A nanobody against the phage tail assembly chaperone of Amphritea atlantica

A tyrosine on one of the target's helices offers a binder both an aromatic ring to lean on and a hydroxyl for hydrogen bonding. The target is the phage tail assembly chaperone protein (TAC) from Amphritea atlantica, possibly just one domain of it, and the binder is a 122-residue nanobody. Every structure and outcome here is computed, not measured.

Target sequence: MPLFDPKKTRLGKPVKKSFMGADVYILTGLNALQGIRFHEELAALDDKAEDFKVRYDAAVVKHRVVNAKGEPLYSDTVDELAKNHDSKLISQLCTVVLSAMDAPHQVGDAVKN

Starting nanobody: QVQLVESGGGSVQPGGSLRLSCVVSGYSRSLDTIGWFRQVPGKGLEWVSGIVVLYGVTYYADSVKGRFTISQDNAKNTVYLQMNSLKPEDTAMYYCAAYNILLPYLSGLAYWGKGTQVTVSS

Computed backbone of the complex, before any changes:
């Protein structure tokens, strides 16, 4: 019986996509620290606020979009992204993030209980 | 409190069509996705299709691509699954669920309906 290879639990590489004629890279999986930070950012949003979608888009881009080296593409805060960046372009980039997500793999085989 | 109610199940012959509905109440925009799952007795839960409501982005399992279409009616808080060209292997209990596709959880924040039976037999 073969031994389990511990490297099989490592994160996969970011997924390359095109946006406005350039390469961007999408984290489809997060390590534990990245996951906690992303969850905390989303949980802090007021889902009844008028600017919810704008801040939701910013949070997704901030936490999921990286450069070729795997470093965050934006160093901005969610607030700075929401206030200082073109909201249409940030929303479009968020759609690129979603295009890289494979819904069955991200949800996993959800267990109904 | 998020609640989901499925309807539209029934019995059809192979090649037939059904449209499932999922009426969502108490919806929170932080649960960004409504999806359809199915279960055959003795097998695990299988994801079928999903729609990211905020963006209108749709996803399909390979086994249903080209035959099933997921859609939404924002005015009625309803998600539909149009199932065409049905096969005996599509027979299952179908559930809709509300969840967030971007959170790194396995099922921890999902809300589920009680299901609607689809039976495809000659």

Numbering is sequential along each chain, with no antibody scheme. Edits are always in the binder, mostly in its three binding loops, CDR1 to CDR3. Each variant is built on and compared with the reference, the best design so far.

1. Tyr55Leu + Tyr59Phe is predicted to bind far more weakly than the starting design. In CDR2, Tyr55 lies against the target's Lys53, Cys94 and Leu98 and hydrogen-bonds to its Asp57, while Tyr59 bonds to the backbone of target Leu98. Neither replacement has a hydroxyl to make those bonds, and no reliable binding position emerges.

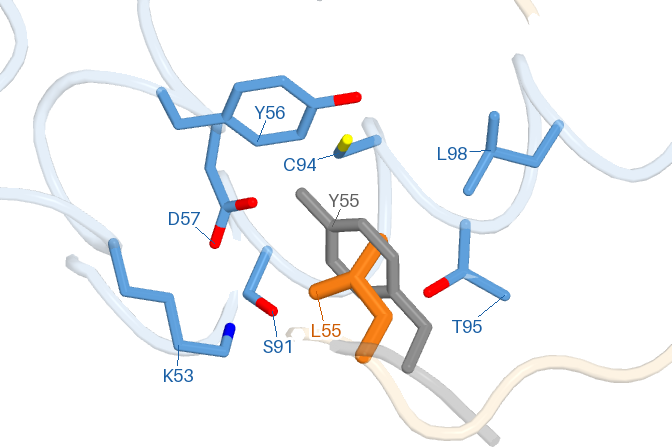
Tyr55Leu near target Lys53, Asp57, Cys94 and Leu98, with the old side chain gray, the new one orange and target residues blue. The close-ups each come from a single predicted structure, whose polar contacts are dashed; some don't hold up in repeat predictions, and the text doesn't count them.

2. Tyr99Phe is predicted to bind more weakly. This CDR3 tyrosine rests on target Val107, and phenylalanine keeps the ring, yet the variant's placement is uncertain. The contacts do not explain why the hydroxyl matters.

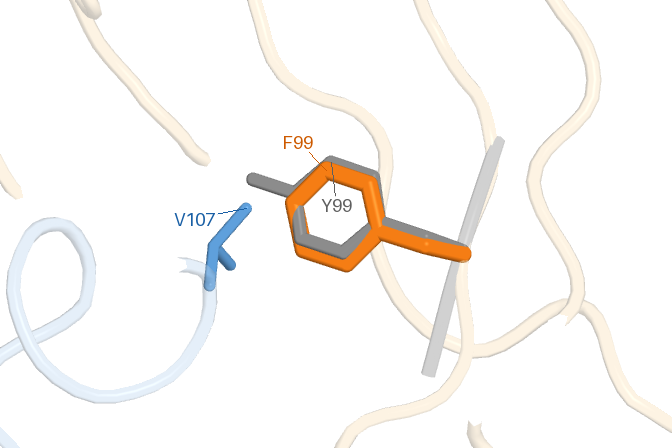
Tyr99Phe beside target Val107, with the variant laid onto the earlier design's pose.

3. Arg29Lys + Ile101Leu gives weaker predicted binding. Arg29 in CDR1 hydrogen-bonds to the backbone of target Asp47 and Ala49 and lies against Phe52, whereas Ile101 in CDR3 only grazes the target. Lysine keeps the charge but lacks arginine's flat, branched set of donors. That may matter, but the variant has no dependable pose to inspect.

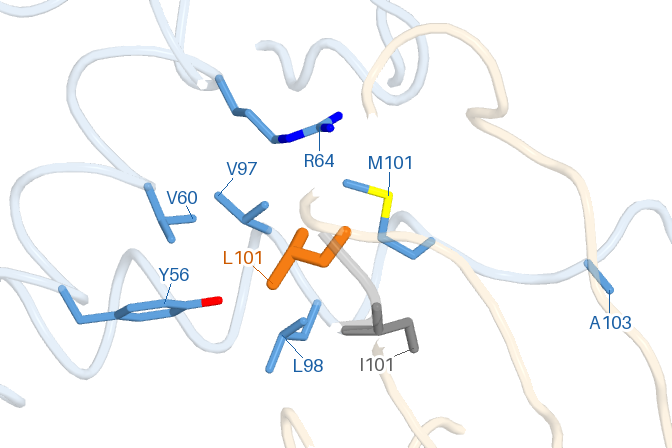
Ile101Leu with target Leu98, Met101 and Ala103.

4. Asp32Asn + Tyr59Phe leaves predicted binding about the same. In CDR1, asparagine keeps aspartate's hydrogen bond to target Tyr56. Phe59 gives up the backbone bond to target Leu98 and leans on Met101 instead, while binder Val57 gains contact with target Ser99. The edits could be neutral or could cancel, and neither is kept.

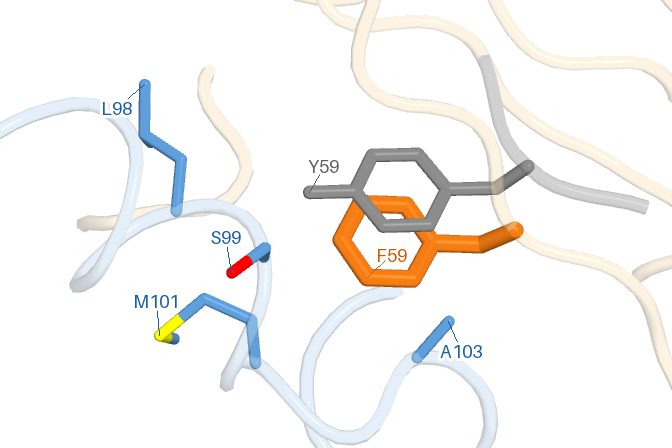
Tyr59Phe with target Leu98, Ser99, Met101 and Ala103.

5. Asp32Asn + Thr58Ile is predicted to bind more tightly and becomes the reference. Position 32 again keeps its bond to target Tyr56, and position 58 in CDR2 makes no lasting target contact with either side chain. This pair alone cannot show which edit helps.

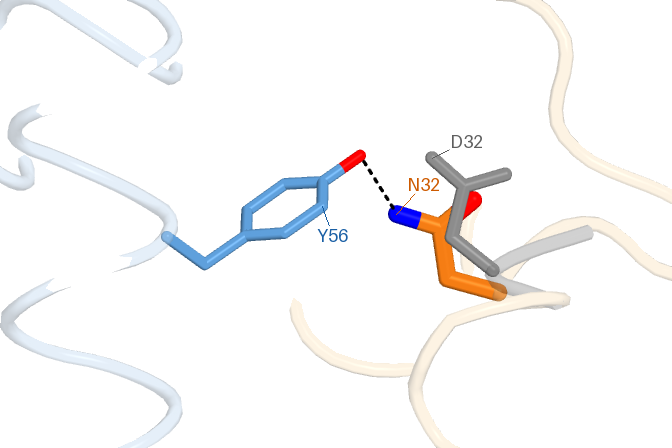
Asp32Asn beside target Tyr56.

6. Tyr59Pro + Asn100Tyr is predicted to bind far more weakly. Proline cannot make Tyr59's bond to the backbone of target Leu98 and may distort its own strand. In CDR3, a bulky ring replaces the asparagine that bonds to target Tyr56. Either could explain why the model finds no trustworthy pose.

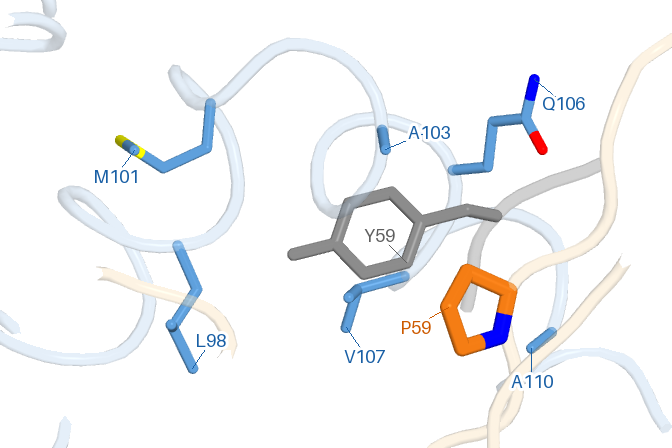
Tyr59Pro with target Leu98, Met101 and Ala103.

7. With Tyr55Ile + Ile101Val, predicted binding is far weaker. The reference's Tyr55 touches target Lys53, Tyr56, Cys94 and Leu98 and bonds to Asp57, while its Ile101 meets target Pro104. Isoleucine has neither tyrosine's reach nor its hydroxyl, making position 55 the likelier cause, though the variant cannot be placed reliably.

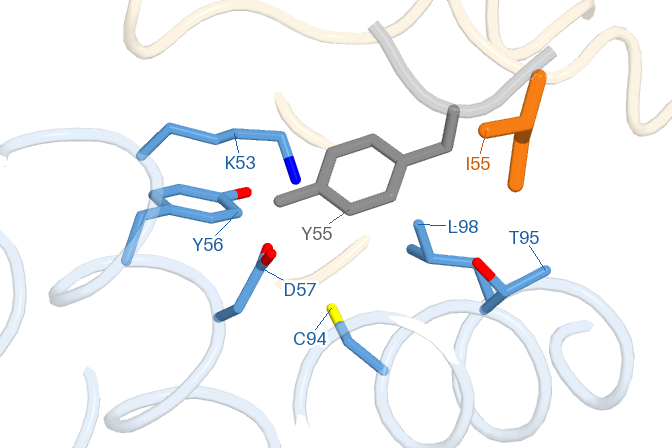
Tyr55Ile among target Lys53, Tyr56, Asp57, Cys94 and Leu98.

8. Ile101Phe is predicted to bind more weakly. The ring keeps contact with target Pro104 and adds Leu98 and Met101, but the nanobody shifts, gaining some contacts elsewhere and losing that of framework Tyr95 with target Lys112. The larger side chain may fit only by displacing the binder, so extra contact need not be a gain.

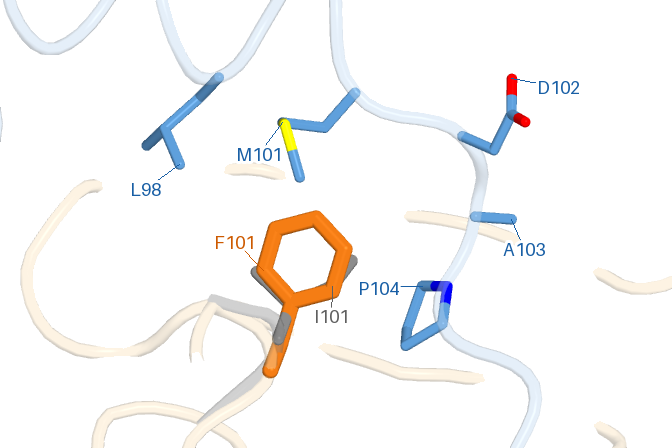
Ile101Phe with target Leu98, Met101 and Pro104.

9. Asn32Asp gives weaker predicted binding. The bond to target Tyr56 survives, but framework Tyr95 and Trp112 lose touch with target Lys112. This reversal isolates one edit of variant 5 and supports keeping asparagine, perhaps because a neutral amide costs less to shield from water than a charge.

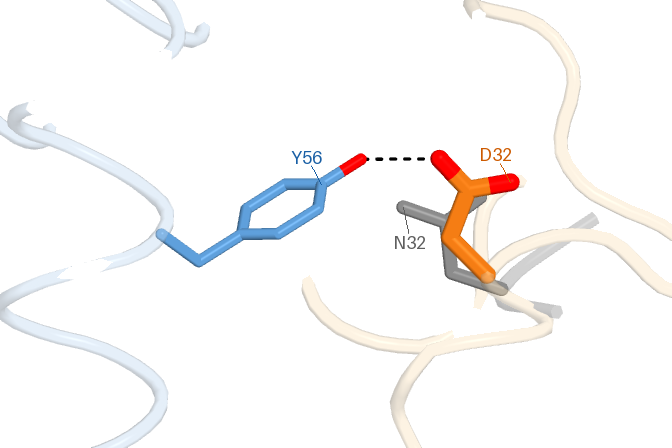
Asn32Asp beside target Tyr56.

10. Tyr59Leu + Ile101Glu is predicted to bind far more weakly, and its pose is unresolved. Leucine cannot bond to the backbone of target Leu98 as tyrosine does. Glutamate brings a charge to a spot beside nonpolar target Pro104, so both edits are plausible liabilities.

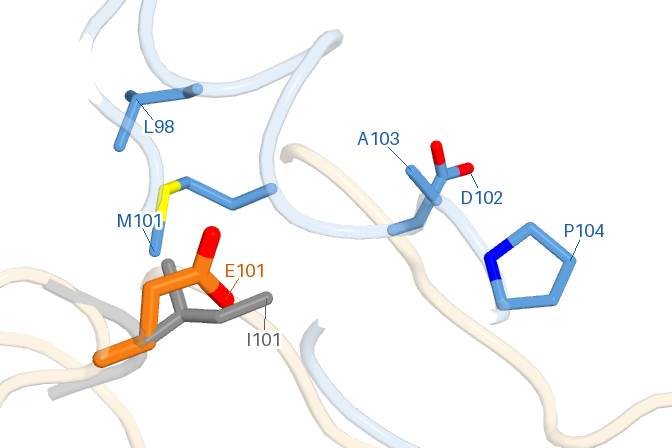
Ile101Glu with target Leu98, Met101, Asp102 and Pro104.

11. For Tyr59Phe + Leu102Phe, the prediction is weaker binding. Phe59 loses the backbone bond and merely brushes the target. In CDR3, Leu102 sits among target Phe38, Val60, Leu98 and Met101, with its backbone bonded to Arg64. Phenylalanine keeps most of this but trades Met101 for Tyr56. The cost could lie at either position.

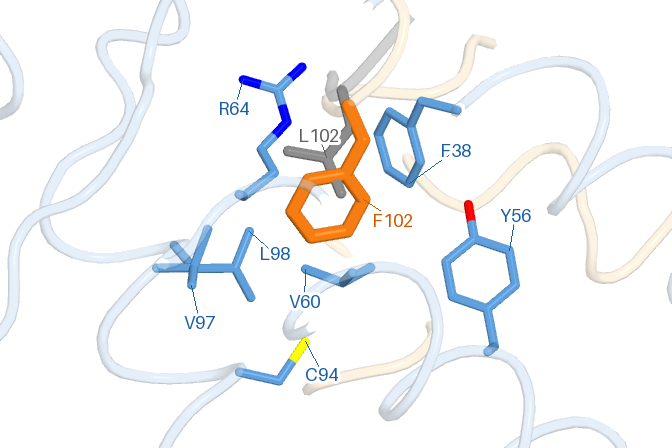
Leu102Phe among target Phe38, Tyr56, Val60, Arg64 and Leu98.

12. Asn100Gly is predicted to bind more tightly and becomes the reference. Glycine gives up the bond to target Tyr56 and makes no lasting contact itself. However, the backbones of binder Arg29 and Ser30 now bond to target Asp47, and the Leu102 backbone switches from target Arg64 to His39. Removing the side chain may let the loops settle better, outweighing the lost bond.

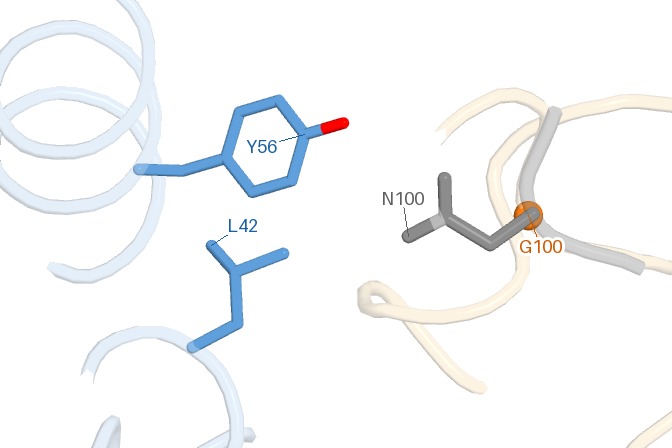
Asn100Gly near target Leu42 and Tyr56.

13. Ser28Asn + Tyr55Asn is predicted to bind far more weakly, with no convincing pose. Ser28 in CDR1 only skims target Asp47, so the broad contacts of Tyr55 look like the greater loss. Asparagine can donate a hydrogen bond, but is probably too short to reach target Asp57 and cover Leu98.

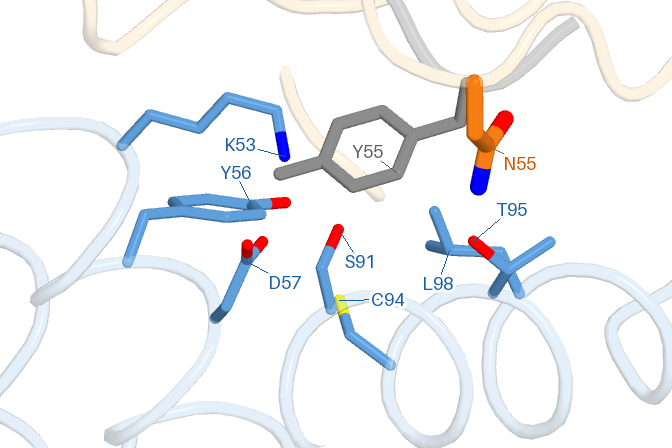
Tyr55Asn near target Lys53, Asp57 and Leu98, with the variant laid onto the earlier design's pose.

14. Ser30Leu + Pro104Asn gives tighter predicted binding and becomes the reference. Position 30 exchanges its backbone bond to target Asp47 for nonpolar contact with Leu42, Phe52 and Tyr56. In CDR3, Pro104 rests on target His39, whereas asparagine just grazes Gln106, and the Leu102 backbone returns to target Arg64. Covering a hydrophobic patch with leucine is an attractive explanation, but neither edit is tested alone.

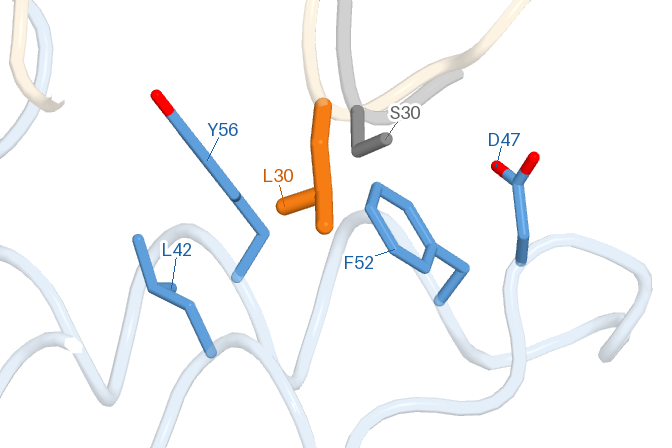
Ser30Leu with target Leu42, Asp47, Phe52 and Tyr56.

15. Leu102His + Asn104Asp is predicted to bind far more weakly. Of leucine's partners on the target, histidine retains only Phe38, and binder Arg29 and Leu30 each lose a contact too. Asp104 forms a salt bridge with target Arg64, but this apparently cannot repay the loss of hydrophobic packing.

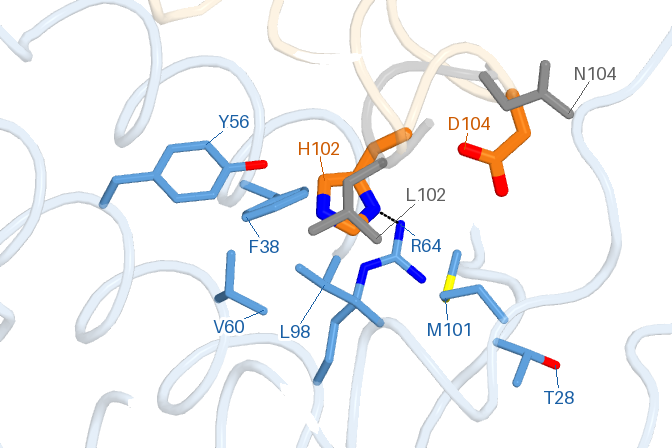
Leu102His + Asn104Asp with target Phe38, Val60, Arg64, Leu98 and Met101.

16. Ile101Val + Ala110Ile leaves predicted binding essentially unchanged, so the reference stays. Ile101 now rests on target Met101 and Ala103, while valine only brushes Leu98 and Met101. At CDR3 position 110, alanine's faint contact with target Val107 disappears. Valine's apparent tolerance here supports suspecting Tyr55Ile in variant 7.

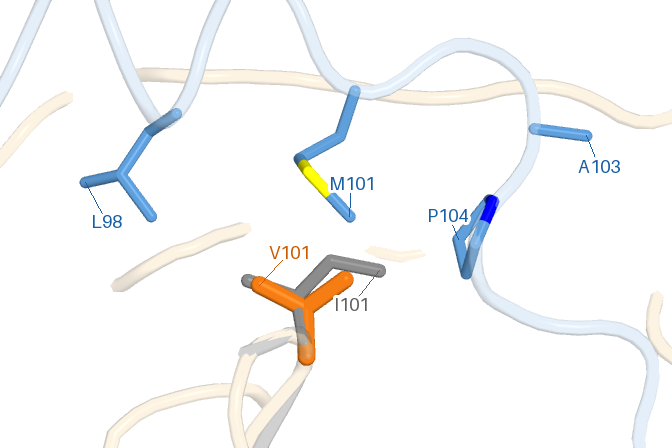
Ile101Val with target Leu98, Met101 and Ala103.

17. With Arg29Leu + Val57Ile, predicted binding is far weaker. Leu29 still touches target Phe52 but loses all of arginine's hydrogen bonds to the Asp47 and Ala49 loop, and binder Leu30 leaves target Tyr56. In CDR2, Ile57 meets target Leu98 just as valine does, which points toward position 29.

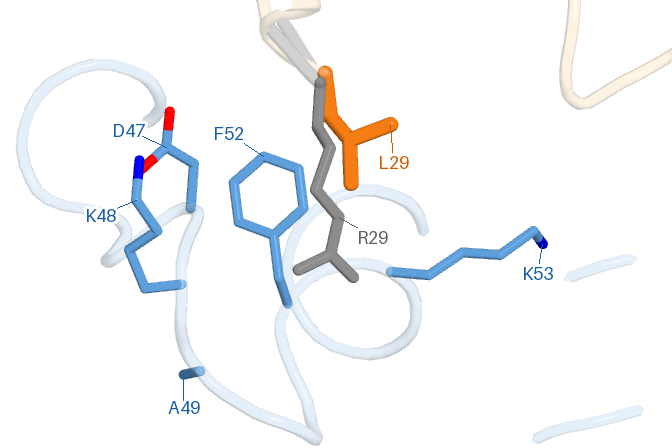
Arg29Leu with target Asp47, Ala49 and Phe52.

18. Tyr59Val + Leu102Ile is predicted to bind far more weakly. Val59 has no lasting target contact, Ile102 keeps only target Leu98, and the nanobody shifts. Isoleucine is as hydrophobic as leucine but branches nearer the backbone, so shape may matter here, although the lost Tyr59 bond confounds the comparison.

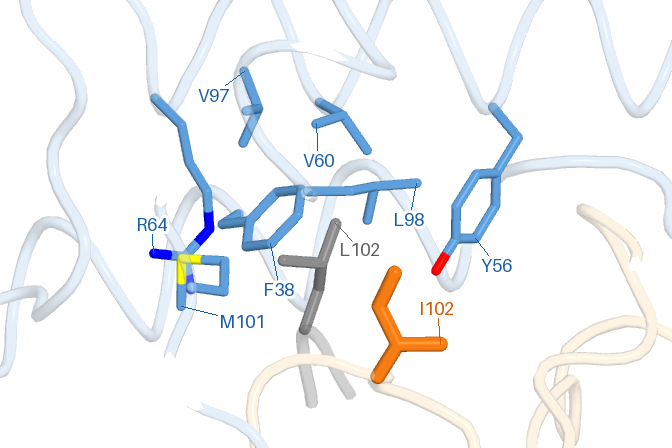
Leu102Ile among target Phe38, Val60, Arg64, Leu98 and Met101.

19. Arg29Leu + Ile101Gln gives far weaker predicted binding. Leu29 touches target Asp47 and Phe52 without arginine's hydrogen bonds, and Gln101 swaps nonpolar contacts for a bond to the backbone of target Asp102. The pose moves, taking binder Leu30 off target Phe52 and Tyr56, and Leu102 off target Val60. The echo of variant 17 suggests that arginine helps hold CDR1 in place.

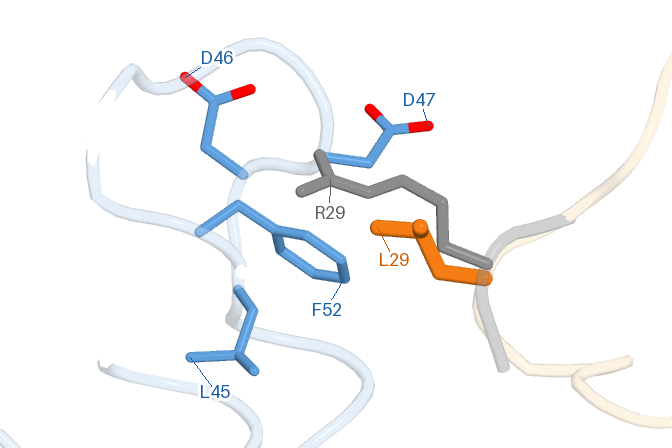
Arg29Leu near target Asp47 and Phe52, with the old binder laid onto the new pose.

The best design is variant 14, carrying Ser30Leu + Asp32Asn + Thr58Ile + Asn100Gly + Pro104Asn. It is predicted to bind far more tightly than the starting nanobody, with moderate confidence in the modelled interface.

Final nanobody: QVQLVESGGGSVQPGGSLRLSCVVSGYSRLLNTIGWFRQVPGKGLEWVSGIVVLYGVIYYADSVKGRFTISQDNAKNTVYLQMNSLKPEDTAMYYCAAYGILLNYLSGLAYWGKGTQVTVSS

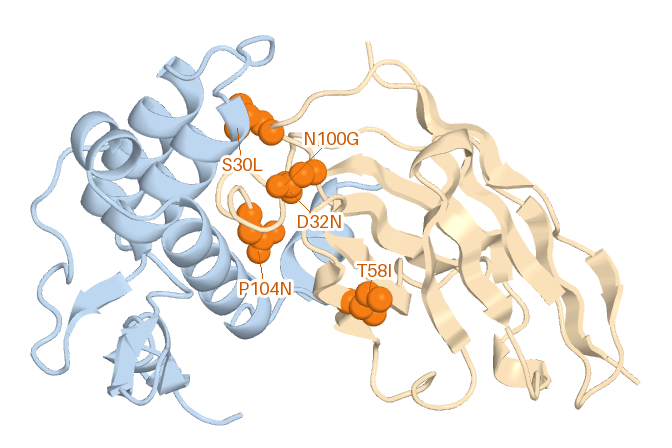
The whole final complex, with the target pale blue, the binder pale orange and side chains that differ from the start as orange spheres.

What this target wants, as far as the predictions show, is well-fitted nonpolar side chains flanked by specific hydrogen bonds. They favor leucine at binder position 102, among target Phe38, Val60, Leu98 and Met101, and probably at position 30, over target Leu42, Phe52 and Tyr56. They favor binder Arg29 for the backbone of the target's Asp47 loop, Tyr55 for target Asp57 and the surface beside it, and, less clearly, Tyr59 for the backbone of target Leu98. Much of this evidence comes from paired edits.

Single edits favor neutral Asn32 over aspartate, Gly100 over asparagine, and tyrosine over phenylalanine at binder position 99. Position 101 appears to suit isoleucine or valine. The predictions argue against a ring or a polar group there, against shortening Arg29 or Tyr55, and against giving up Leu102's packing for a polar contact.